# Remodelling a nanobody against an acidic helix and its neighbouring strand

A helix glutamate paired with a binder lysine is the most distinctive feature of this site on tRNA-specific adenosine deaminase, the target of a nanobody (VHH) modified here by successive mutations. The structures and the binding effects alike are calculated; none has been measured.

Target sequence: MKEKKQLKYDIAYLRIASEWSKLSYCKRKQVGAIIVRDRMIISDGYNGTPTGFENCCEDEEGLTKWFVLHAEANAISKVARSTQTCENATLYITLSPCKECSKLIHQSGIKRVVFQYGYRDTTGLEFLEKAGVVVNQIEDLG
Starting nanobody: QVQLVESGGGLVQAGGSLRLSCAASGILSNIWKMGWYRQAPGKQRELVAAITRAGYTEYADSVKGRFTLSRDNAKNTVYLQMNSLKPEDTAVYYCNVGGRAAYWGQGTQVTVSS

This is the structural model for those sequences.
Amino acid sequence: MKEKKQLKYDIAYLRIASEWSKLSYCKRKQVGAIIVRDRMIISDGYNGTPTGFENCCEDEEGLTKWFVLHAEANAISKVARSTQTCENATLYITLSPCKECSKLIHQSGIKRVVFQYGYRDTTGLEFLEKAGVVVNQIEDLG
Amino acid sequence: QVQLVESGGGLVQAGGSLRLSCAASGILSNIWKMGWYRQAPGKQRELVAAITRAGYTEYADSVKGRFTLSRDNAKNTVYLQMNSLKPEDTAVYYCNVGGRAAYWGQGTQVTVSS
Repeated sequence: MKEKKQLKYDIAYLRIASEWSKLSYCKRKQVGAIIVRDRMIISDGYNGTPTGFENCCEDEEGLTKWFVLHAEANAISKVARSTQTCENATLYITLSPCKECSKLIHQSGIKRVVFQYGYRDTTGLEFLEKAGVVVNQIEDLG
Repeated sequence: QVQLVESGGGLVQAGGSLRLSCAASGILSNIWKMGWYRQAPGKQRELVAAITRAGYTEYADSVKGRFTLSRDNAKNTVYLQMNSLKPEDTAVYYCNVGGRAAYWGQGTQVTVSS
């Protein structure tokens, strides 16, 4: 069954996303993402502040600043600034996308999302599936 | 490691009922989707029913009204109540967690005799 072969590749790409998450300086959550198209890694990201802003995700009260970008948003934005495209790509991400990022994921042309850890709120995932995006969860990377 | 333990299969006469269960262990976070697929001899594996963490269900047309899927999020367990069983329901039933390209159980045989 080709699902077993797909699982091997998905695990490898999620391991890369996991390494990318370790670069995040955010204190609440460290999330990593990579985008793969035509079996090539075309982008990467981790949650953090935008280019030109201080590397501190939390305000004085410990709350995440409103302009902190999620890993997937950073990865998609990098593609937007390049000659590559997210059309028909797969997003690998260490934490399930929220509803706000799920709109961007679909609108960018990504057709498959593979995530490691799930949030309790699945609204984003429900949206993606209704939009025709294939969603898979693989938590144990070995 | 993620492990899926299926139970509840067996032999039953047409019109009878069976209840399948599948418990997922080794999961550290919230499981997105759980469900059941089946494969009859000489056929492709097909979706029977799936349920998301929020409780949204999807059923194959051939089982709507006869099968009911439920899940216990605290136990990471999914239950398939199969009523009004027909010989064409005979198949190996596979538990699936995380979507088609993720985790699969070893399968449990359901045999419906006429």

Residues are numbered sequentially along each chain, not by an antibody scheme. The glutamate is target Glu129, and its partner is binder Lys33 in CDR1. Nearby, binder Trp32 packs against target Phe115, Thr122, Leu125, Glu126, Glu129 and Val135. CDR1 and CDR3 also hydrogen-bond with the target segment from Gln137 to Asp140, and binder Arg100 forms a salt bridge with target Glu3. The starting nanobody is the first current lead.

1. The p.Asn30Arg/p.Ile31Ser mutant has a strongly negative predicted effect, so the current lead stays. Both mutations are in CDR1. Asn30 hydrogen-bonds with target Gly118 and Gln137 and packs against Gly118, Tyr119 and Arg120; Ile31 only grazes Gln137. The mutant has no reliable predicted placement. One plausible problem is Arg30 bringing positive charge towards target Arg120, but the two mutations are not separated.

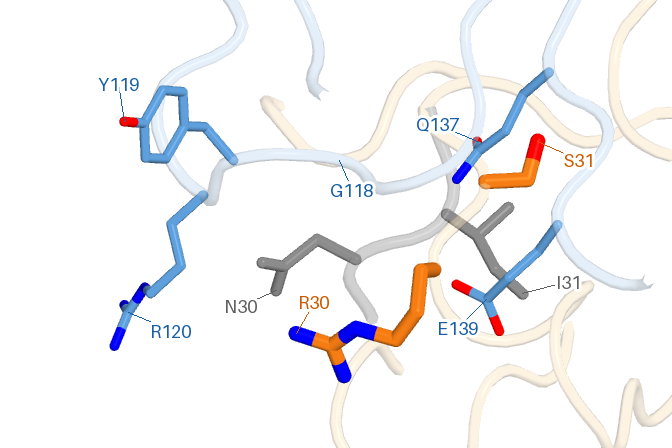
Close-up of p.Asn30Arg/p.Ile31Ser laid onto the earlier pose, with old side chains gray, new ones orange, and target residues including Gly118, Tyr119, Arg120 and Gln137 blue. Here and below, any dashes link polar atoms that lie close in one sampled model; the text goes by what most predictions agree on, which may be fewer bonds.

2. With p.Lys33Thr/p.Tyr56Lys, predicted binding is much weaker, and the current lead is kept. In CDR1, Lys33 loses its salt bridge with target Glu129, although Thr33 hydrogen-bonds to the same residue. In CDR2, Tyr56 packs against target Glu126, whereas Lys56 forms a salt bridge with it. These replacement contacts look chemically sensible and do not explain the result. The binder also adopts a different pose, which may matter more than either local exchange.

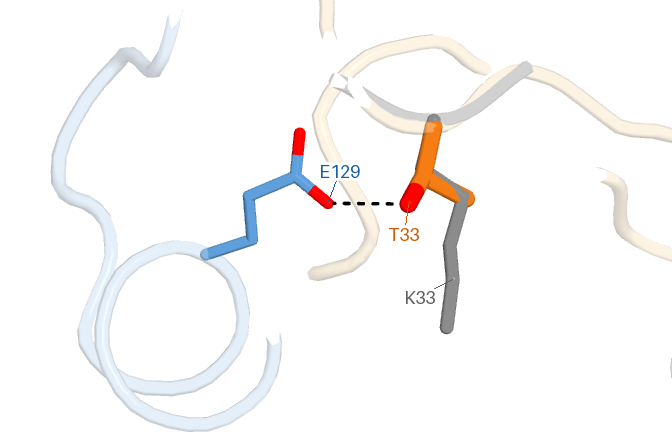
Close-up of p.Lys33Thr, with the old binder laid onto the new pose, beside target Glu129.

3. The p.Ile31Asp/p.Ala54Val mutant is predicted to be very harmful and is not carried forward. Ile31, in CDR1, makes slight contact with target Gln137; Ala54, in CDR2, lies lightly against Thr122 and Glu126. Neither new side chain can be placed with confidence. Asp31 adds negative charge to a binder facing several target acids, a possible liability, but the paired Val54 prevents a firm assignment.

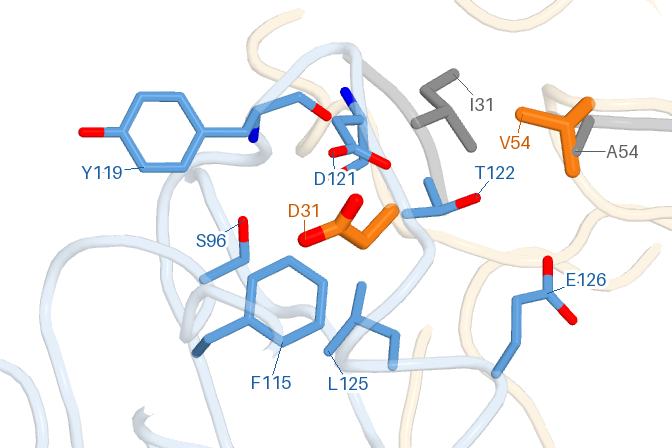
Close-up of p.Ile31Asp/p.Ala54Val laid onto the earlier pose, with target residues including Phe115, Thr122, Leu125 and Glu126.

4. For p.Ser29Asn/p.Tyr103Thr, the predicted effect is strongly negative; the current lead remains in place. Ser29, in CDR1, packs against target Tyr117 and hydrogen-bonds with Gly118 and Glu139. Tyr103, in CDR3, packs against Ile138, and its side chain hydrogen-bonds to the backbone of Glu139 and Asp140. The mutant yields no dependable interface. Thr103 is smaller and lacks the aromatic ring, so lost packing may contribute, alongside any effect of Asn29.

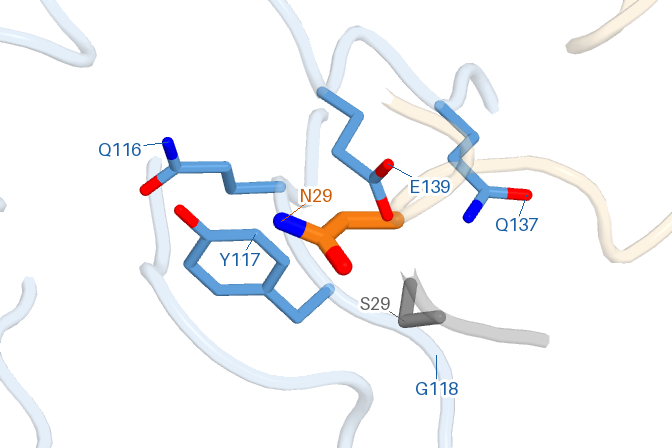
Close-up of p.Ser29Asn laid onto the earlier pose, with target Gln116, Tyr117, Gly118, Gln137 and Glu139.

5. The p.Ile31Leu/p.Gly98Glu mutant is predicted to bind far more weakly than the current lead, which is retained. Leu31 keeps the hydrophobic character of Ile31, a CDR1 residue lightly touching target Gln137. Gly98, in CDR3, pairs backbone to backbone with that same glutamine. No trustworthy pose emerges for the mutant. Replacing glycine with a larger, charged residue may disturb this close backbone contact, though Leu31 cannot be excluded as a cause.

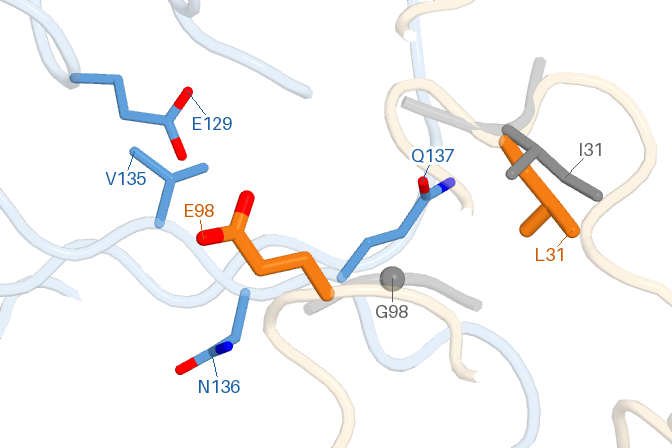
Close-up of p.Ile31Leu/p.Gly98Glu laid onto the earlier pose, with target Glu129, Val135, Asn136 and Gln137.

6. Mutations p.Arg100Asp/p.Tyr103Asn, both in CDR3, are together predicted to be severely harmful, leaving the current lead unchanged. Arg100 gives up its salt bridge and packing with target Glu3; Asp100 merely grazes Asn136. Tyr103 loses its packing on Ile138 and its hydrogen bonds to the backbone of Glu139 and Asp140, while Asn103 has only slight contact with Gln137. The combined loss of charge pairing and aromatic packing probably explains the result.

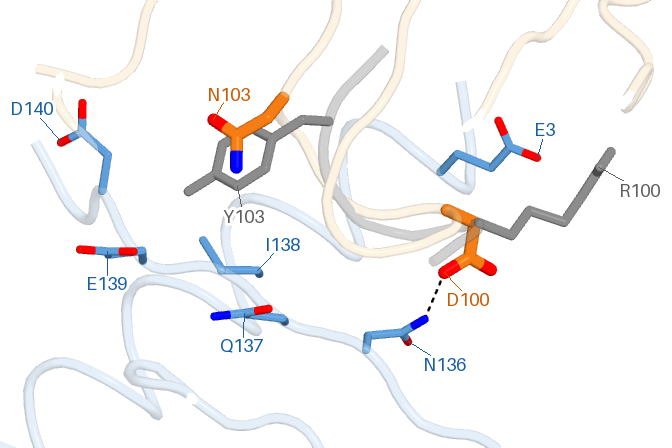
Close-up of p.Arg100Asp/p.Tyr103Asn, with target residues including Glu3, Asn136, Gln137, Ile138 and Glu139.

7. The p.Ser29Asp/p.Trp32Tyr mutant shows weaker predicted binding, and the current lead is not replaced. Both mutations are in CDR1. Tyr32 retains the packing of Trp32 and adds a hydrogen bond to target Glu129. Asp29 still packs against Tyr117 and keeps a backbone hydrogen bond to Glu139, but loses the side-chain hydrogen bonds made by Ser29 to Gly118 and Glu139. It also places negative charge near Glu139, a likely penalty.

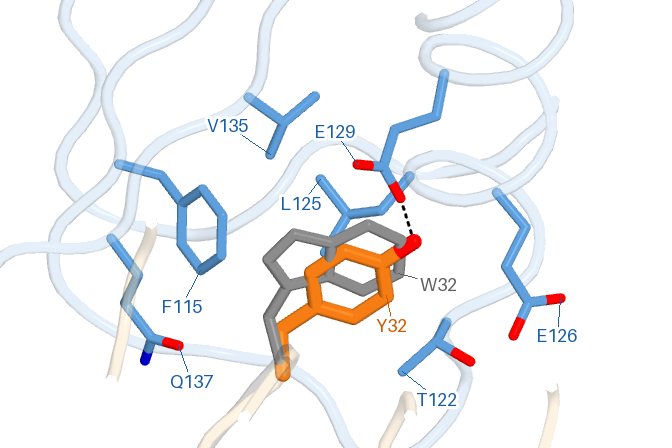
Close-up of p.Trp32Tyr, with target residues including Phe115, Thr122, Leu125, Glu126 and Glu129.

8. Here p.Ser29Leu/p.Trp32Lys gives a strongly negative predicted effect, so the current lead stands. In CDR1, Leu29 cannot replace the side-chain hydrogen bonds that Ser29 makes with target Gly118 and Glu139. Lys32 has a charge that might suit Glu126 and Glu129, but lacks the aromatic surface of Trp32. The model offers no secure placement for either. Loss of aromatic packing is a reasonable suspect, not an isolated cause.

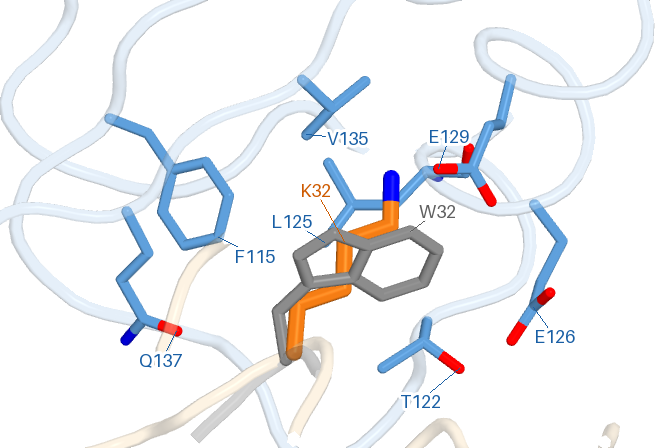
Close-up of p.Trp32Lys laid onto the earlier pose, with target residues including Phe115, Leu125, Glu126, Glu129 and Val135.

9. The p.Ile31Asn/p.Ala101Met mutant is predicted to be very harmful, and the current lead is kept. Asn31 replaces the CDR1 isoleucine that touches target Gln137 only slightly. In CDR3, Ala101 lies lightly against several target residues, among them Glu3, Gln6, Asp10, Arg112 and Asn136. Met101 is larger, but its new contacts cannot be read because the pose is unreliable. The contacts therefore leave the cause unexplained.

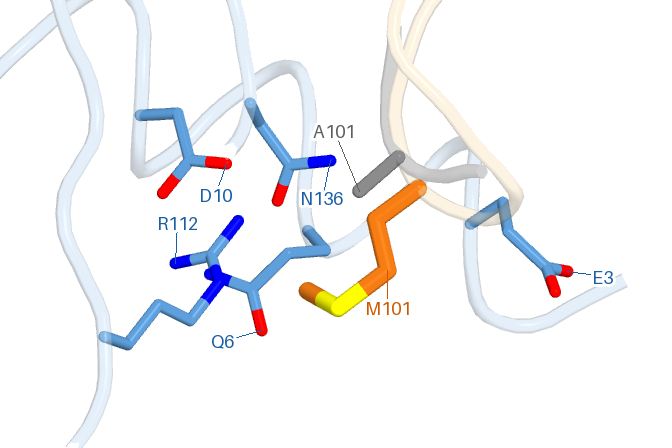
Close-up of p.Ala101Met laid onto the earlier pose, with target Glu3, Gln6, Asp10, Arg112 and Asn136.

10. Predicted binding is much weaker with p.Ala54Ile/p.Gly98Asp, and the current lead remains. Ala54, in CDR2, has light contact with target Thr122 and Glu126; Ile54 is bulkier and hydrophobic. Gly98, in CDR3, makes a backbone-to-backbone hydrogen bond with Gln137, and Asp98 adds a charged side chain there. The mutant's interface is not confidently resolved. The added bulk at both positions may be poorly accommodated, but their shares are unknown.

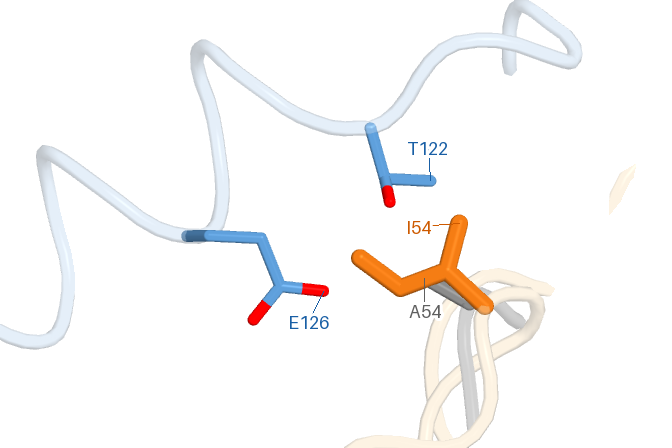
Close-up of p.Ala54Ile laid onto the earlier pose, with target Thr122 and Glu126.

11. The p.Trp32Tyr/p.Ala101Phe mutant has stronger predicted binding and becomes the current lead. In CDR1, Tyr32 loses packing on target Phe115 but keeps it on Thr122, Leu125, Glu126, Glu129 and Val135, while adding a hydrogen bond to Glu129. In CDR3, Phe101 turns the slight contacts of Ala101 into packing against Glu3, Gln6 and Asn136. This larger aromatic contact plausibly helps, although the pair cannot be credited separately.

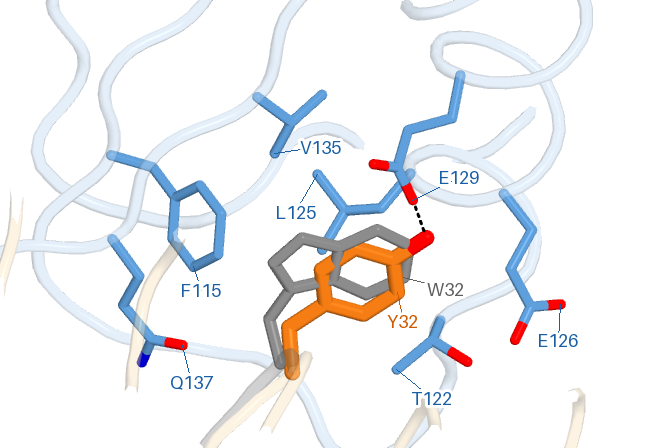
Close-up of p.Trp32Tyr, with target residues including Phe115, Thr122, Leu125, Glu126, Glu129 and Val135.

12. Against this new lead, p.Ser29Gln/p.Gly99Gln is predicted to be highly harmful and is set aside. In CDR1, Ser29 makes hydrogen bonds with target Gly118 and Glu139 and packs against Tyr117. Gly99, in CDR3, sits lightly beside Val135 and Asn136. Gln is polar but much larger than either original residue, so crowding is possible. The mutant has no convincing pose in which to test that idea or separate the mutations.

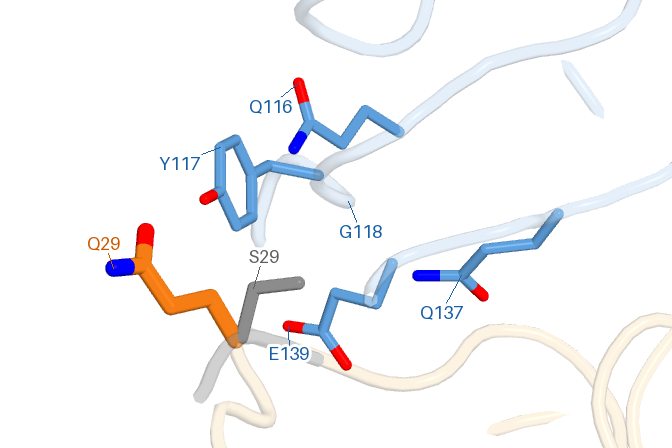
Close-up of p.Ser29Gln, with target Gln116, Tyr117, Gly118, Gln137 and Glu139.

13. The predicted effect of p.Leu28Arg/p.Arg53Asp is positive, making this mutant the current lead. Arg28, in CDR1, preserves the backbone hydrogen bond to target Glu139. In CDR2, Arg53 packs on Thr122 but lies near like-charged Arg120; Asp53 hydrogen-bonds to Thr122 instead, at the price of lying near Glu126. Hydrogen bonds from Asn30 to Gly118 and from Thr52 to Glu126 disappear. Relief of the charge clash with Arg120 may help, but Arg28 could also contribute.

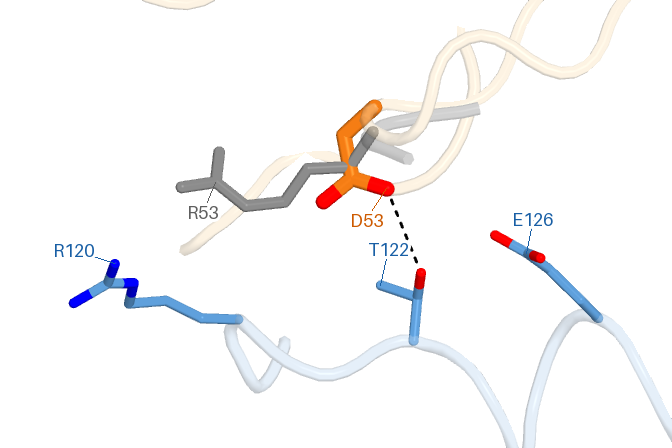
Close-up of p.Arg53Asp, with target Arg120, Thr122 and Glu126.

14. The p.Tyr32Asp/p.Arg100Ile mutant is predicted to bind much more weakly, so the current lead holds. Tyr32, in CDR1, packs around target Leu125 and Val135 and hydrogen-bonds to Glu129; Asp32 is smaller, non-aromatic and negatively charged. In CDR3, Ile100 cannot maintain Arg100's salt bridge with Glu3. No well-defined pose is found. Both mutations make the binder less electrostatically suited to this acidic surface, a likely shared weakness.

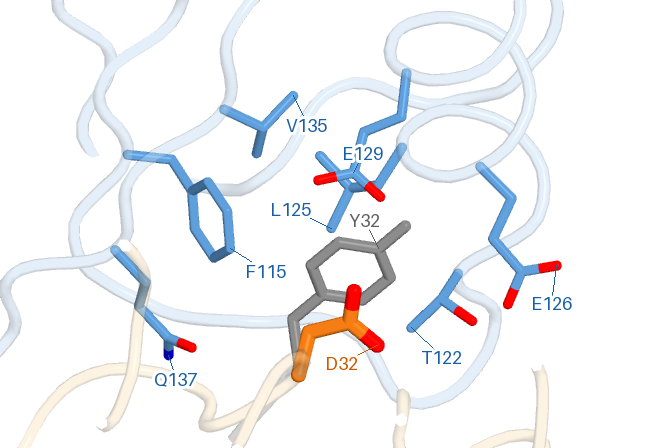
Close-up of p.Tyr32Asp laid onto the earlier pose, with target residues including Thr122, Leu125, Glu126, Glu129 and Val135.

15. With p.Ile31Asn/p.Phe101Tyr, the predicted effect is strongly negative and the current lead is unchanged. Asn31 makes the lightly engaged CDR1 position polar. Tyr101 retains an aromatic ring in CDR3, where Phe101 packs against target Glu3, Gln6 and Asn136, but adds a hydroxyl group. The mutant's placement is too uncertain to compare contacts. Neither the small change at 101 nor the slight contact at 31 readily explains so large a loss.

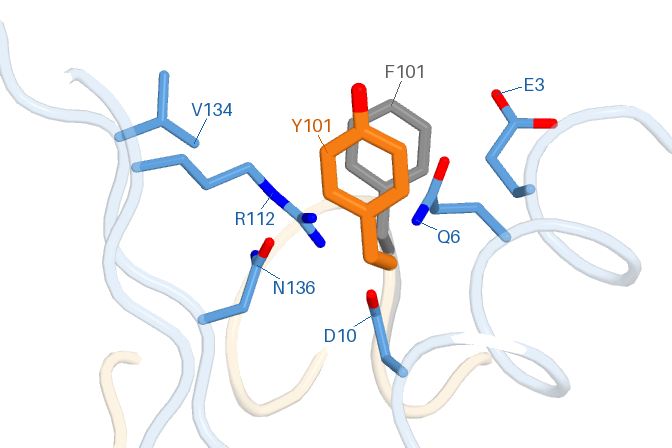
Close-up of p.Phe101Tyr laid onto the earlier pose, with target residues including Glu3, Gln6, Asp10, Arg112 and Asn136.

16. The p.Ile27Lys/p.Ser29Tyr mutant is predicted to be very harmful; the current lead continues. Both residues are in CDR1. Ile27 packs on target Glu139, and Lys27 could in principle offer it a complementary charge. Ser29 hydrogen-bonds with Gly118 and Glu139, and Tyr29 is far bulkier. As the model settles on no credible pose, that bulk is only a possible explanation, and any benefit from Lys27 remains untested.

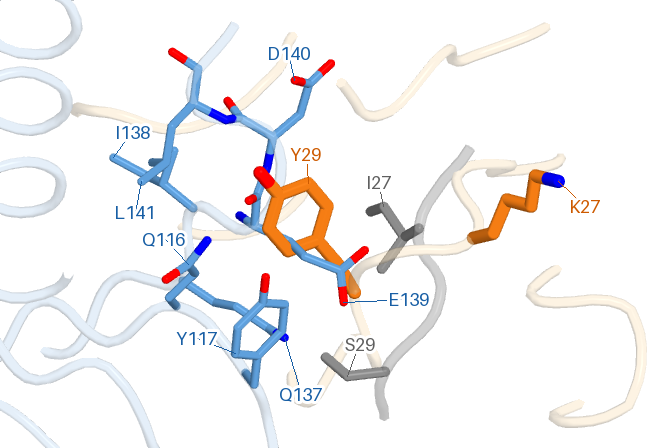
Close-up of p.Ile27Lys/p.Ser29Tyr laid onto the earlier pose, with target residues including Tyr117, Gln137, Ile138, Glu139 and Asp140.

17. Although p.Ser29Thr/p.Arg100Lys is chemically conservative, predicted binding is much weaker, and the current lead stays. Thr29 retains a hydroxyl group in CDR1, where Ser29 contacts target Tyr117, Gly118 and Glu139. Lys100 retains positive charge in CDR3, where Arg100 pairs with Glu3. Even so, the mutant lacks a reliable interface. The contacts do not account for the size of this loss or show which substitution matters.

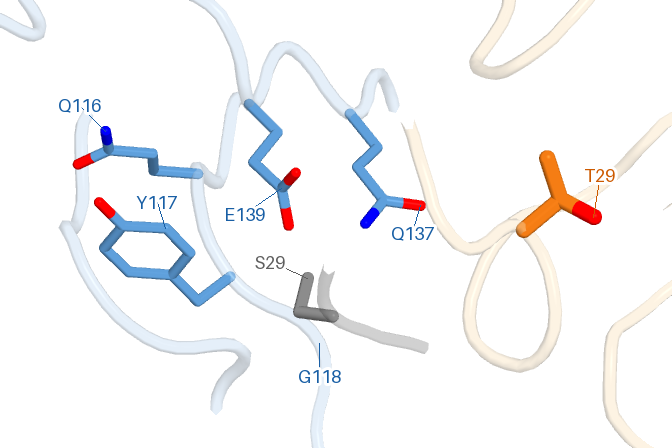
Close-up of p.Ser29Thr laid onto the earlier pose, with target Gln116, Tyr117, Gly118, Gln137 and Glu139.

18. The p.Ile31Leu/p.Gly99Thr mutant is predicted to be strongly harmful and does not displace the current lead. Leu31 is a hydrophobic substitute at a CDR1 position that only skims target Gln137. Thr99 adds a side chain to CDR3 where glycine lies lightly against Val135 and Asn136. No firm pose is available. Extra bulk at position 99 may be unwelcome, but the accompanying Leu31 keeps the cause uncertain.

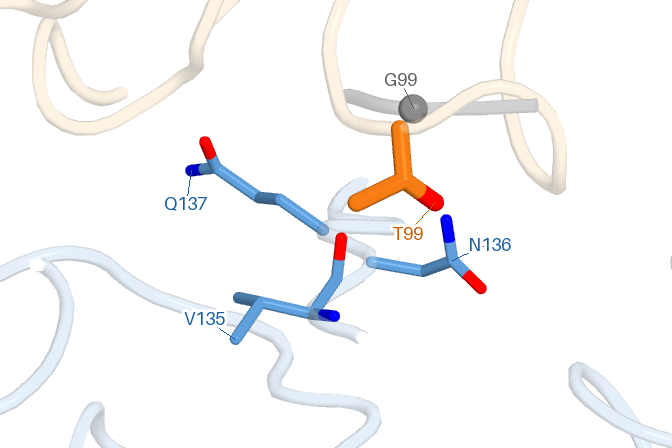
Close-up of p.Gly99Thr laid onto the earlier pose, with target Val135, Asn136 and Gln137.

The best design overall is the mutant from paragraph 13, which differs from the starting nanobody by p.Leu28Arg/p.Trp32Tyr/p.Arg53Asp/p.Ala101Phe. Its predicted binding is stronger than that of the start, and its interface is modelled with confidence.

Final nanobody: QVQLVESGGGLVQAGGSLRLSCAASGIRSNIYKMGWYRQAPGKQRELVAAITDAGYTEYADSVKGRFTLSRDNAKNTVYLQMNSLKPEDTAVYYCNVGGRFAYWGQGTQVTVSS

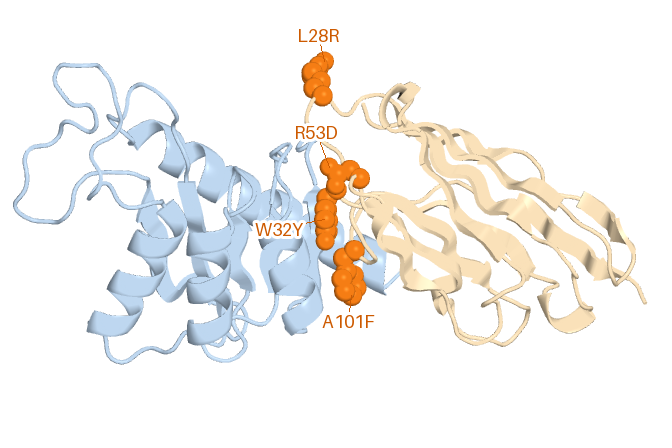
The whole final complex, with the target pale blue, the binder pale orange, and side chains that differ from the start shown as orange spheres.

For this target, the predictions favor an aromatic residue at binder position 32, set against target Leu125, Glu126, Glu129 and Val135. Tyr appears in the final design, while Lys and Asp accompany large losses. Beside it, Lys33 suits the acidic Glu129. In CDR3, the favored pattern is Arg100 facing Glu3, Phe101 packing against Glu3, Gln6 and Asn136, and Tyr103 reaching Ile138, Glu139 and Asp140. In CDR2, Asp53 can hydrogen-bond to Thr122 and avoids placing positive charge beside Arg120.

The predictions also favor keeping Ser29, a small polar residue near Tyr117, Gly118 and Glu139, and the glycines at 98 and 99 beside the target strand. Every replacement tried at these positions belongs to a losing mutant. The same is true of Ile31, despite its slight contact, and of Ala54. Each was changed together with another residue, so these are cautions, not proven requirements. Above all, the patterns advise against adding negative charge near Glu129 or Glu139, giving up aromatic packing at 32 or 103, and assuming that a conservative substitution is harmless.